Designing a minibinder for a Methylomonas stress-response A/B barrel protein

The target, a stress-response A/B barrel domain-containing protein from Methylomonas: MLTPDPIAPSGGSVHHVALVWLKQAGDPAARRQYIELSRPLEHLPGVLSYRLGTPLEVRRERASTALDKGYDVAVSATFADPNALEAFLKNPDYQAVAQQQLRPLVDKYKVYEFAE

The starting minibinder, 83 residues long: QQREEEERERIYRFLIRLYIKLAYILVQLKTSGDKSPSNRRMLRALRRILAILERLIRRFERELRAYRAAAARRAARHRRRRQ

A model of the two together, with the target as the first chain:
């Protein structure tokens, strides 16, 4: 795309990125548990993509203070527009999984949302 | 036509809720510390059921998408005939 389109449902993507610190920090089993509990959310209405991962080690010549490797799980989800993201966040199935299954494992998380 | 799509949408949402519930049970059994043969058999059965559910969910998703695309094409043809 050489120039951005005007705001349009089919032409734009909305991103929801969460970085998750678990109570059992760094524990591979705890990371797998979080990922397994979270993955079914990819099937909820409005979700266009739902990616889950753990911190990646990439060799660098110099240490960087901008690189935060302290989290346990990264979640990257996309939606067609802000309304789809809002509906996902208000979805009772999402809320139940988030509050009853995911939150008990979590120390803290940081959420970044942006539009293309 | 619209009634049929609404019923398929209802089934689709039900399958997703069932999948979420069974996935939770699977995780609970995996982390329970129970190493018995009975628990291992239950885990295998749940994994098979979840695989079936995921295939059904993806099939309904494709069918609903196809249904909506066909409906959109019919609506577009109808508008052209009316000028």

The site is mostly helical. On the target, L37, P40 and V97 offer nonpolar surface, E36, E42 and D93 are acidic, and Q33, H43 and Q101 add polar side chains. The starting binder lays its first helix across this surface, from I16 to K30, while E54, I57 and R58 on its second helix sit by target E42 and H43.

None of these binders has been made or assayed; all structures and outcomes are computed. Each variant is built from and compared with the working design, meaning the best one so far.

Q: What happens with I16Q, V27L and E54H in the binder?

A: Predicted binding is greatly reduced. In the starting design, I16 and E54 rest against target H43, and V27 against target Q33 and L37. The variant cannot be placed reliably on the target, so its contacts are unknown. Putting polar glutamine in place of a nonpolar contact residue may contribute, but the three replacements cannot be separated.

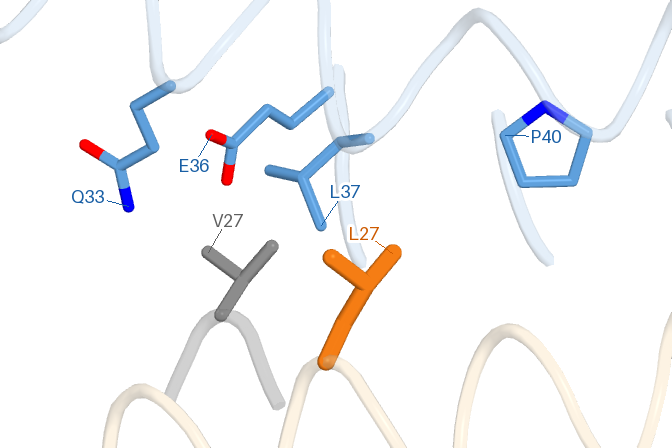
Binder V27L beside target Q33, E36, L37 and P40, with the old side chain gray, the new one orange and target residues blue. Each close-up shows one of several predicted models, with close polar atoms joined by dashes; a bond that most other predictions lack is treated as absent in the text.

Q: How do R17Y, I57M and R58T fare?

A: The variant ranks lower. Y17 only grazes target D93, which the arginine lay against, and T58 gives up the salt bridge to target E42. M57 still meets target H43, but binder E54 no longer does. Thinner contact along both helices may explain the decline.

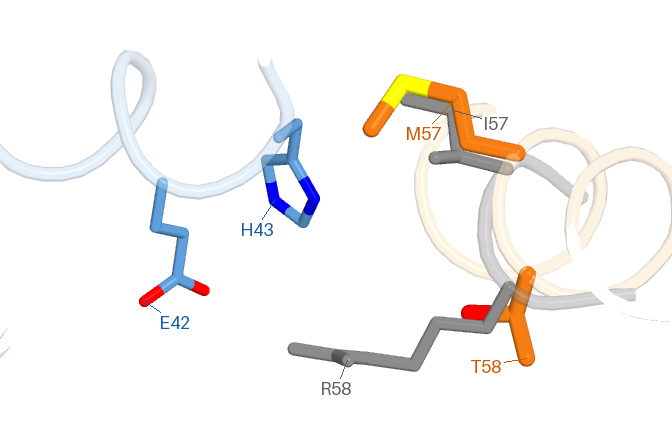
Binder I57M and R58T with target E42 and H43.

Q: What do I16H and T31L do on the first helix?

A: The predicted effect is negative. H16 hydrogen-bonds to the backbone of target H43 and touches target L44 and P45, while L31 reaches target L37. The binder shifts, however, and although it gains further contacts, Y19 leaves target P40 and Y24 leaves target Q101. The new arrangement may simply fit less well.

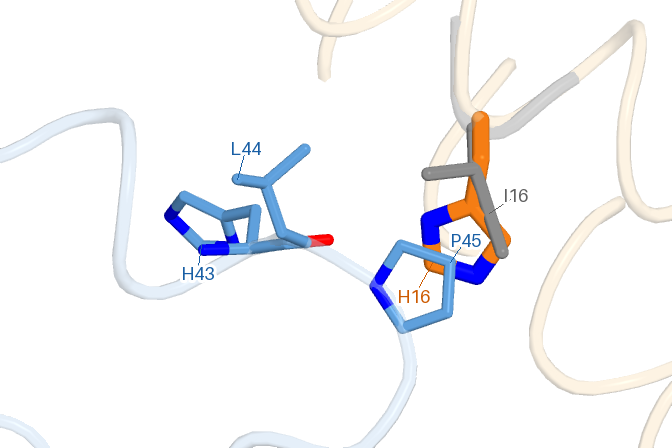
Binder I16H near target H43, L44 and P45, with the old binder laid onto the new pose.

Q: What comes of R13F, I20L and K30P?

A: Together they are predicted to diminish binding. F13 finds target P45, and L20 trades target V97 for P40, L44 and D93. The salt bridge from K30 to target E36 disappears, as does the contact of I57 with target H43. Proline lacks a backbone hydrogen-bond donor, so it may also unsettle the first helix.

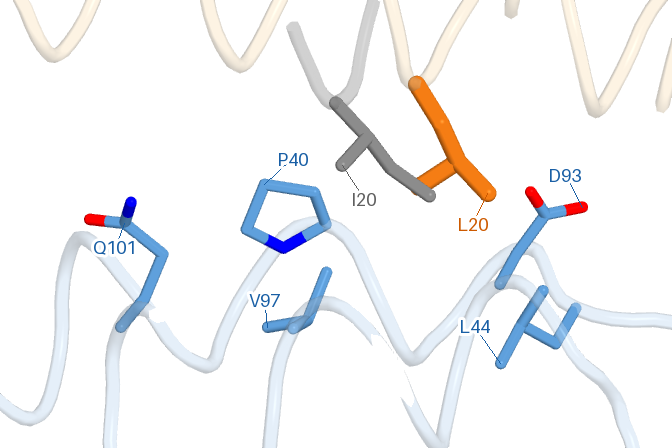
Binder I20L among target P40, L44, D93, V97 and Q101.

Q: What is the effect of Y19L with L50I?

A: Predicted binding is improved, and this becomes the working design. L19 covers target P40 and H43 as the tyrosine did, while position 50, on the second helix, has no lasting target contact before or after. Binder I16 now reaches target L44, A23 reaches target P40, and E54 leaves target H43 and the like-charged E42. The smaller leucine may let the first helix settle closer, though its effect is not isolated.

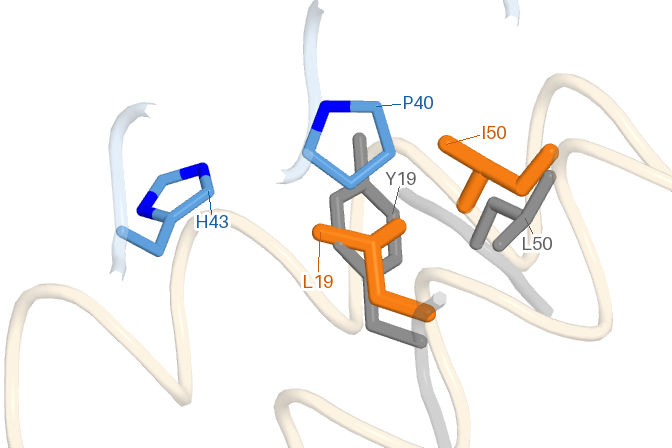
Binder Y19L and L50I with target P40 and H43.

Q: How does the design respond to Y12H, A23T and R82N?

A: It ranks higher, and all three replacements are carried forward. T23 sits on target P40 as alanine did, with more bulk to offer the ring. H12 loses the tyrosine's hydrogen bond to the backbone of target H43, but binder E61 gains one to that histidine. Position 82 stays off the interface. The fuller side chain at 23 or the new bond could account for the gain.

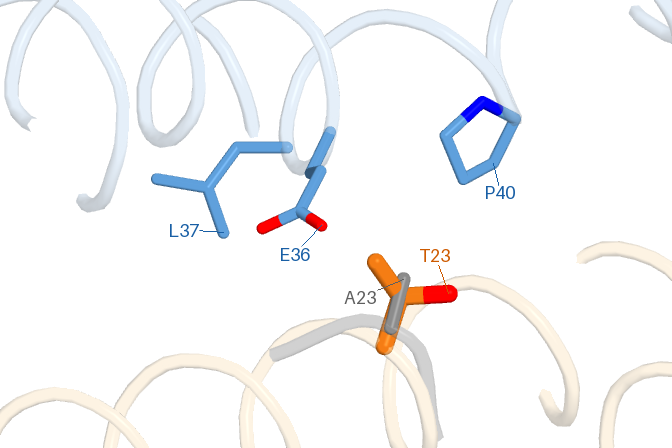
Binder A23T next to target E36, L37 and P40.

Q: What about Y24F, I57K and E61Y?

A: This set is predicted to be strongly deleterious. F24 still lies against target Q101 and K57 against target H43, but Y61 loses the hydrogen bond to that histidine, and L19 comes off target P40. Those losses, along with a charge where nonpolar isoleucine stood, are plausible causes.

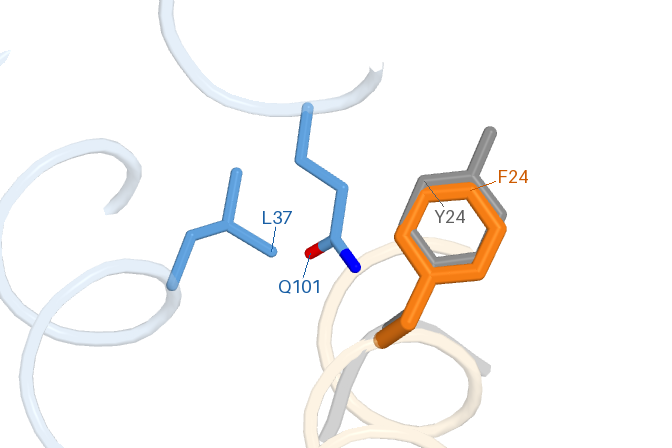
Binder Y24F beside target L37 and Q101.

Q: Where do R13K, I20N and I57F lead?

A: The variant ranks far lower. The contacts do not explain why: K13 still skims target D93, N20 meets target V97, F57 meets target H43, and some contacts are gained. Polar asparagine may be a poor partner for valine, and binder E54 is again near the like charge of target E42.

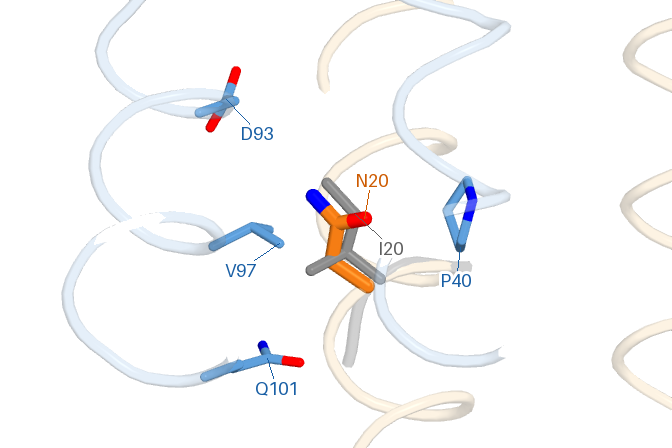
Binder I20N with target P40, D93, V97 and Q101.

Q: What follows from I16V, L43R and A66G in the binder?

A: They are predicted to boost binding, and all three join the working design. V16, one carbon smaller than isoleucine and still nonpolar, keeps target H43 but lets go of target L44. Binder positions 43 and 66, on the second helix, make no consistent target contact in either form. The contacts offer no clear reason for the gain.

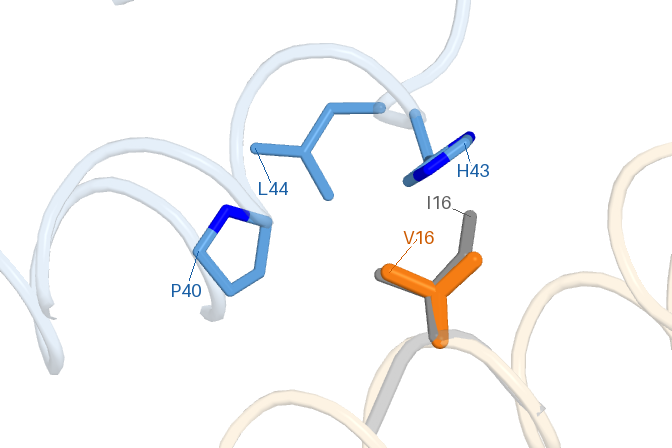
Binder I16V near target P40, H43 and L44.

Q: What happens with R17K and R58E?

A: Predicted binding is essentially unchanged, so the working design stays. K17 remains against target D93 without the arginine's salt bridge, and E58 loses both the salt bridge to target E42 and the contact with target H43. Neither bridge appears essential, perhaps because water competes well for surface charges.

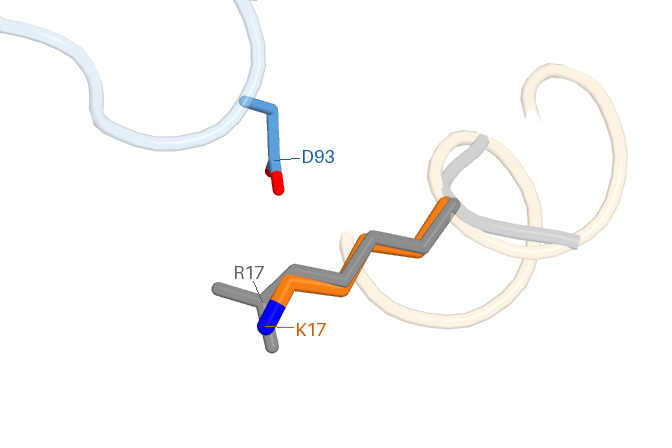
Binder R17K beside target D93.

Q: How do Q2R, T31A and E54L compare?

A: They are predicted to be about neutral and are not kept. L54 gains a contact with target H43, while binder R58 loses its hold on target E42 and H43, so the changes may offset each other. Position 2 stays clear of the target, and A31 gives up only a faint touch on target Q33.

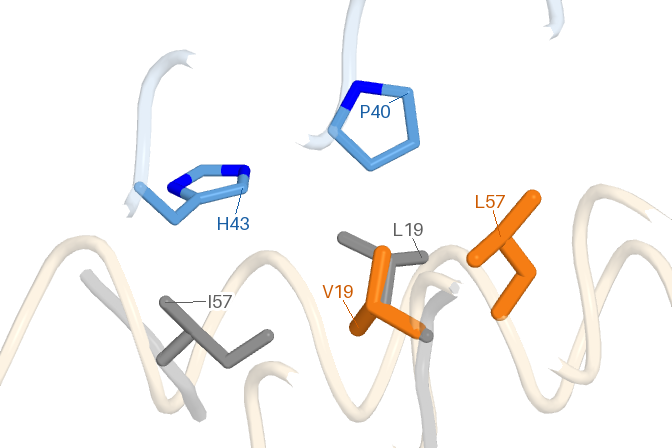
Binder E54L beside target H43.

Q: What do L19V and I57L do?

A: Predicted binding is reduced. V19 stays on target P40, but L57 slips off target H43. Binder L64 and R68 now engage target H43 and the E42 backbone, respectively, while K30 and R58 lose their salt bridges. Even between similar nonpolar residues, length and branching seem to affect how the helices sit.

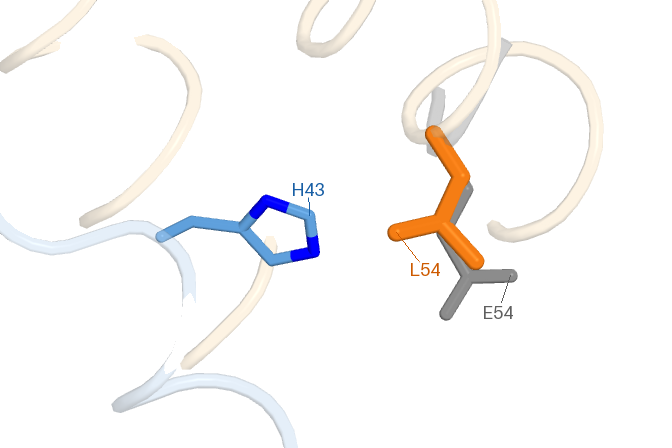
Binder L19V and I57L with target P40 and H43.

Q: What is the result of K30F, R58S and E61H?

A: The predicted effect is negative. F30 lies against target R32 and E36 in place of the lysine's salt bridge. S58 and H61 disengage, removing the salt bridge to target E42 and the hydrogen bond to target H43. New contacts from binder L19, V27 and T31 apparently do not compensate. Since R58 has already been replaced without evident cost, suspicion falls more on the other two replacements.

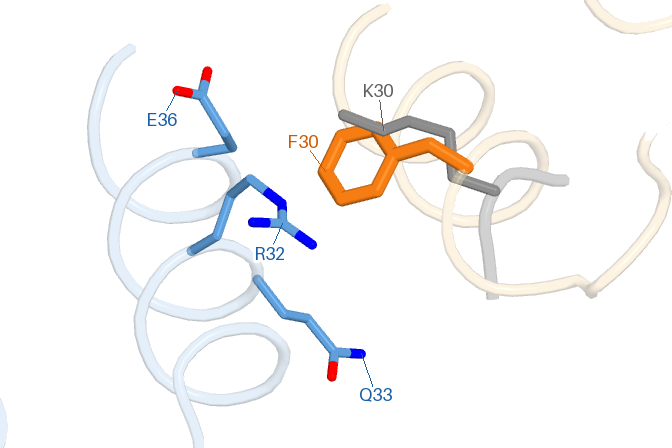
Binder K30F near target R32, Q33 and E36.

Q: How does a variant with R13W, Y24S and R58V fare?

A: It ranks lower. W13 reaches target P45, but S24 only brushes target L37 and Q101, where tyrosine rested on the glutamine. V58 drops the contacts with target E42 and H43. Losing the broad aromatic surface at 24 is a plausible cost.

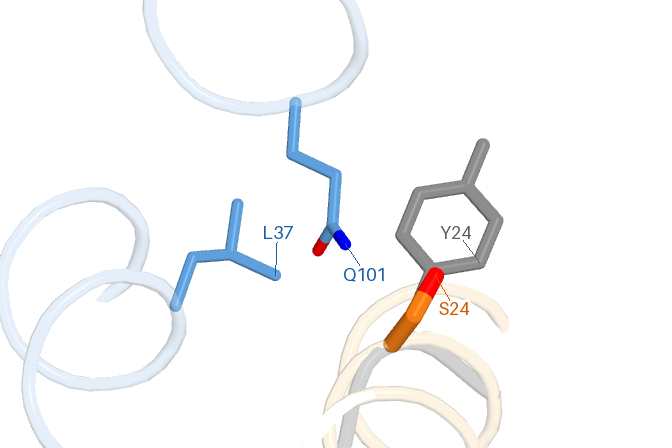
Binder Y24S with target L37 and Q101.

Q: And if Y24S comes with R13H and I20T?

A: The combination is predicted to diminish binding. H13 forms a hydrogen bond to target D93, yet T20 only skirts target P40, V97 and Q101, and S24 again makes glancing contact. Shrinking two residues a helical turn apart probably leaves the surface around target V97 and Q101 poorly covered.

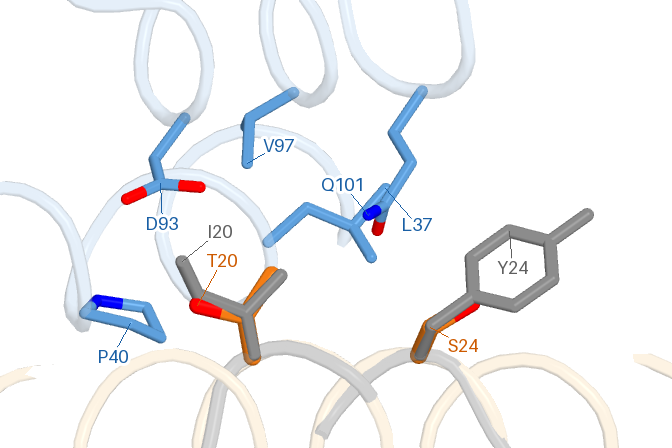
Binder I20T and Y24S among target L37, P40, D93, V97 and Q101.

Q: What comes of R17Q with K30E?

A: Predicted binding is about the same, and neither replacement is adopted. Q17 stays against target D93, exchanging a salt bridge for a hydrogen bond. E30 puts a negative charge beside target E36, the lysine's former partner. That even this is tolerated suggests these charge pairs contribute little.

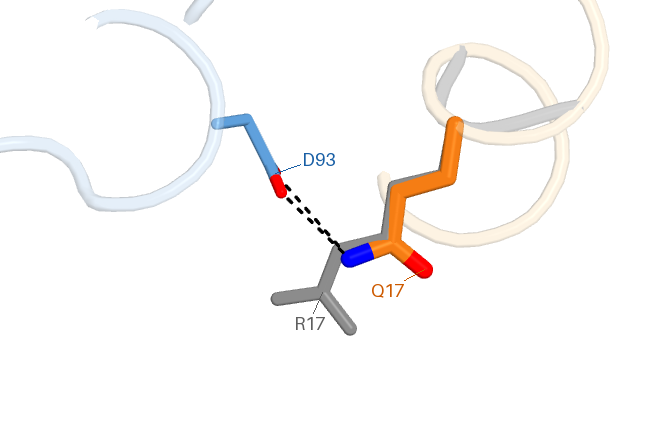
Binder R17Q beside target D93.

The best design overall carries Y12H, I16V, Y19L, A23T, L43R, L50I, A66G and R82N. It ranks far higher than the start, and its interface is predicted with confidence.

Its sequence: QQREEEERERIHRFLVRLLIKLTYILVQLKTSGDKSPSNRRMRRALRRIIAILERLIRRFERELRGYRAAAARRAARHRRRNQ

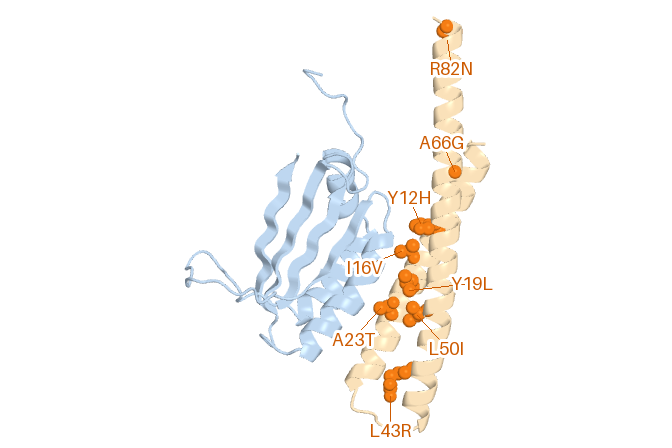
The whole final complex, with the target pale blue, the binder pale orange and side chains that differ from the start as orange spheres.

Because the replacements come in groups, what this target wants at any one position is an inference. On the binder's first helix, the predictions favor compact, largely nonpolar side chains: V16 on target H43, L19 and T23 on target P40, I20 on target V97, and V27 on target Q33 and L37, joined by the larger Y24 on target Q101. On the second helix, they favor meeting target H43 with both the nonpolar I57 and a hydrogen bond from E61. Binder R17, K30 and R58 pair with target D93, E36 and E42, respectively, but each salt bridge can be lost with little predicted change.

The predictions argue against polar residues at binder positions 16 and 20, a small residue at 24, proline within the first helix, and giving up the E61 hydrogen bond. Every variant that replaces I20, Y24 or I57 ranks lower, even with a close chemical relative, so the predictions favor preserving those shapes over reaching for extra contacts at the edge of the site.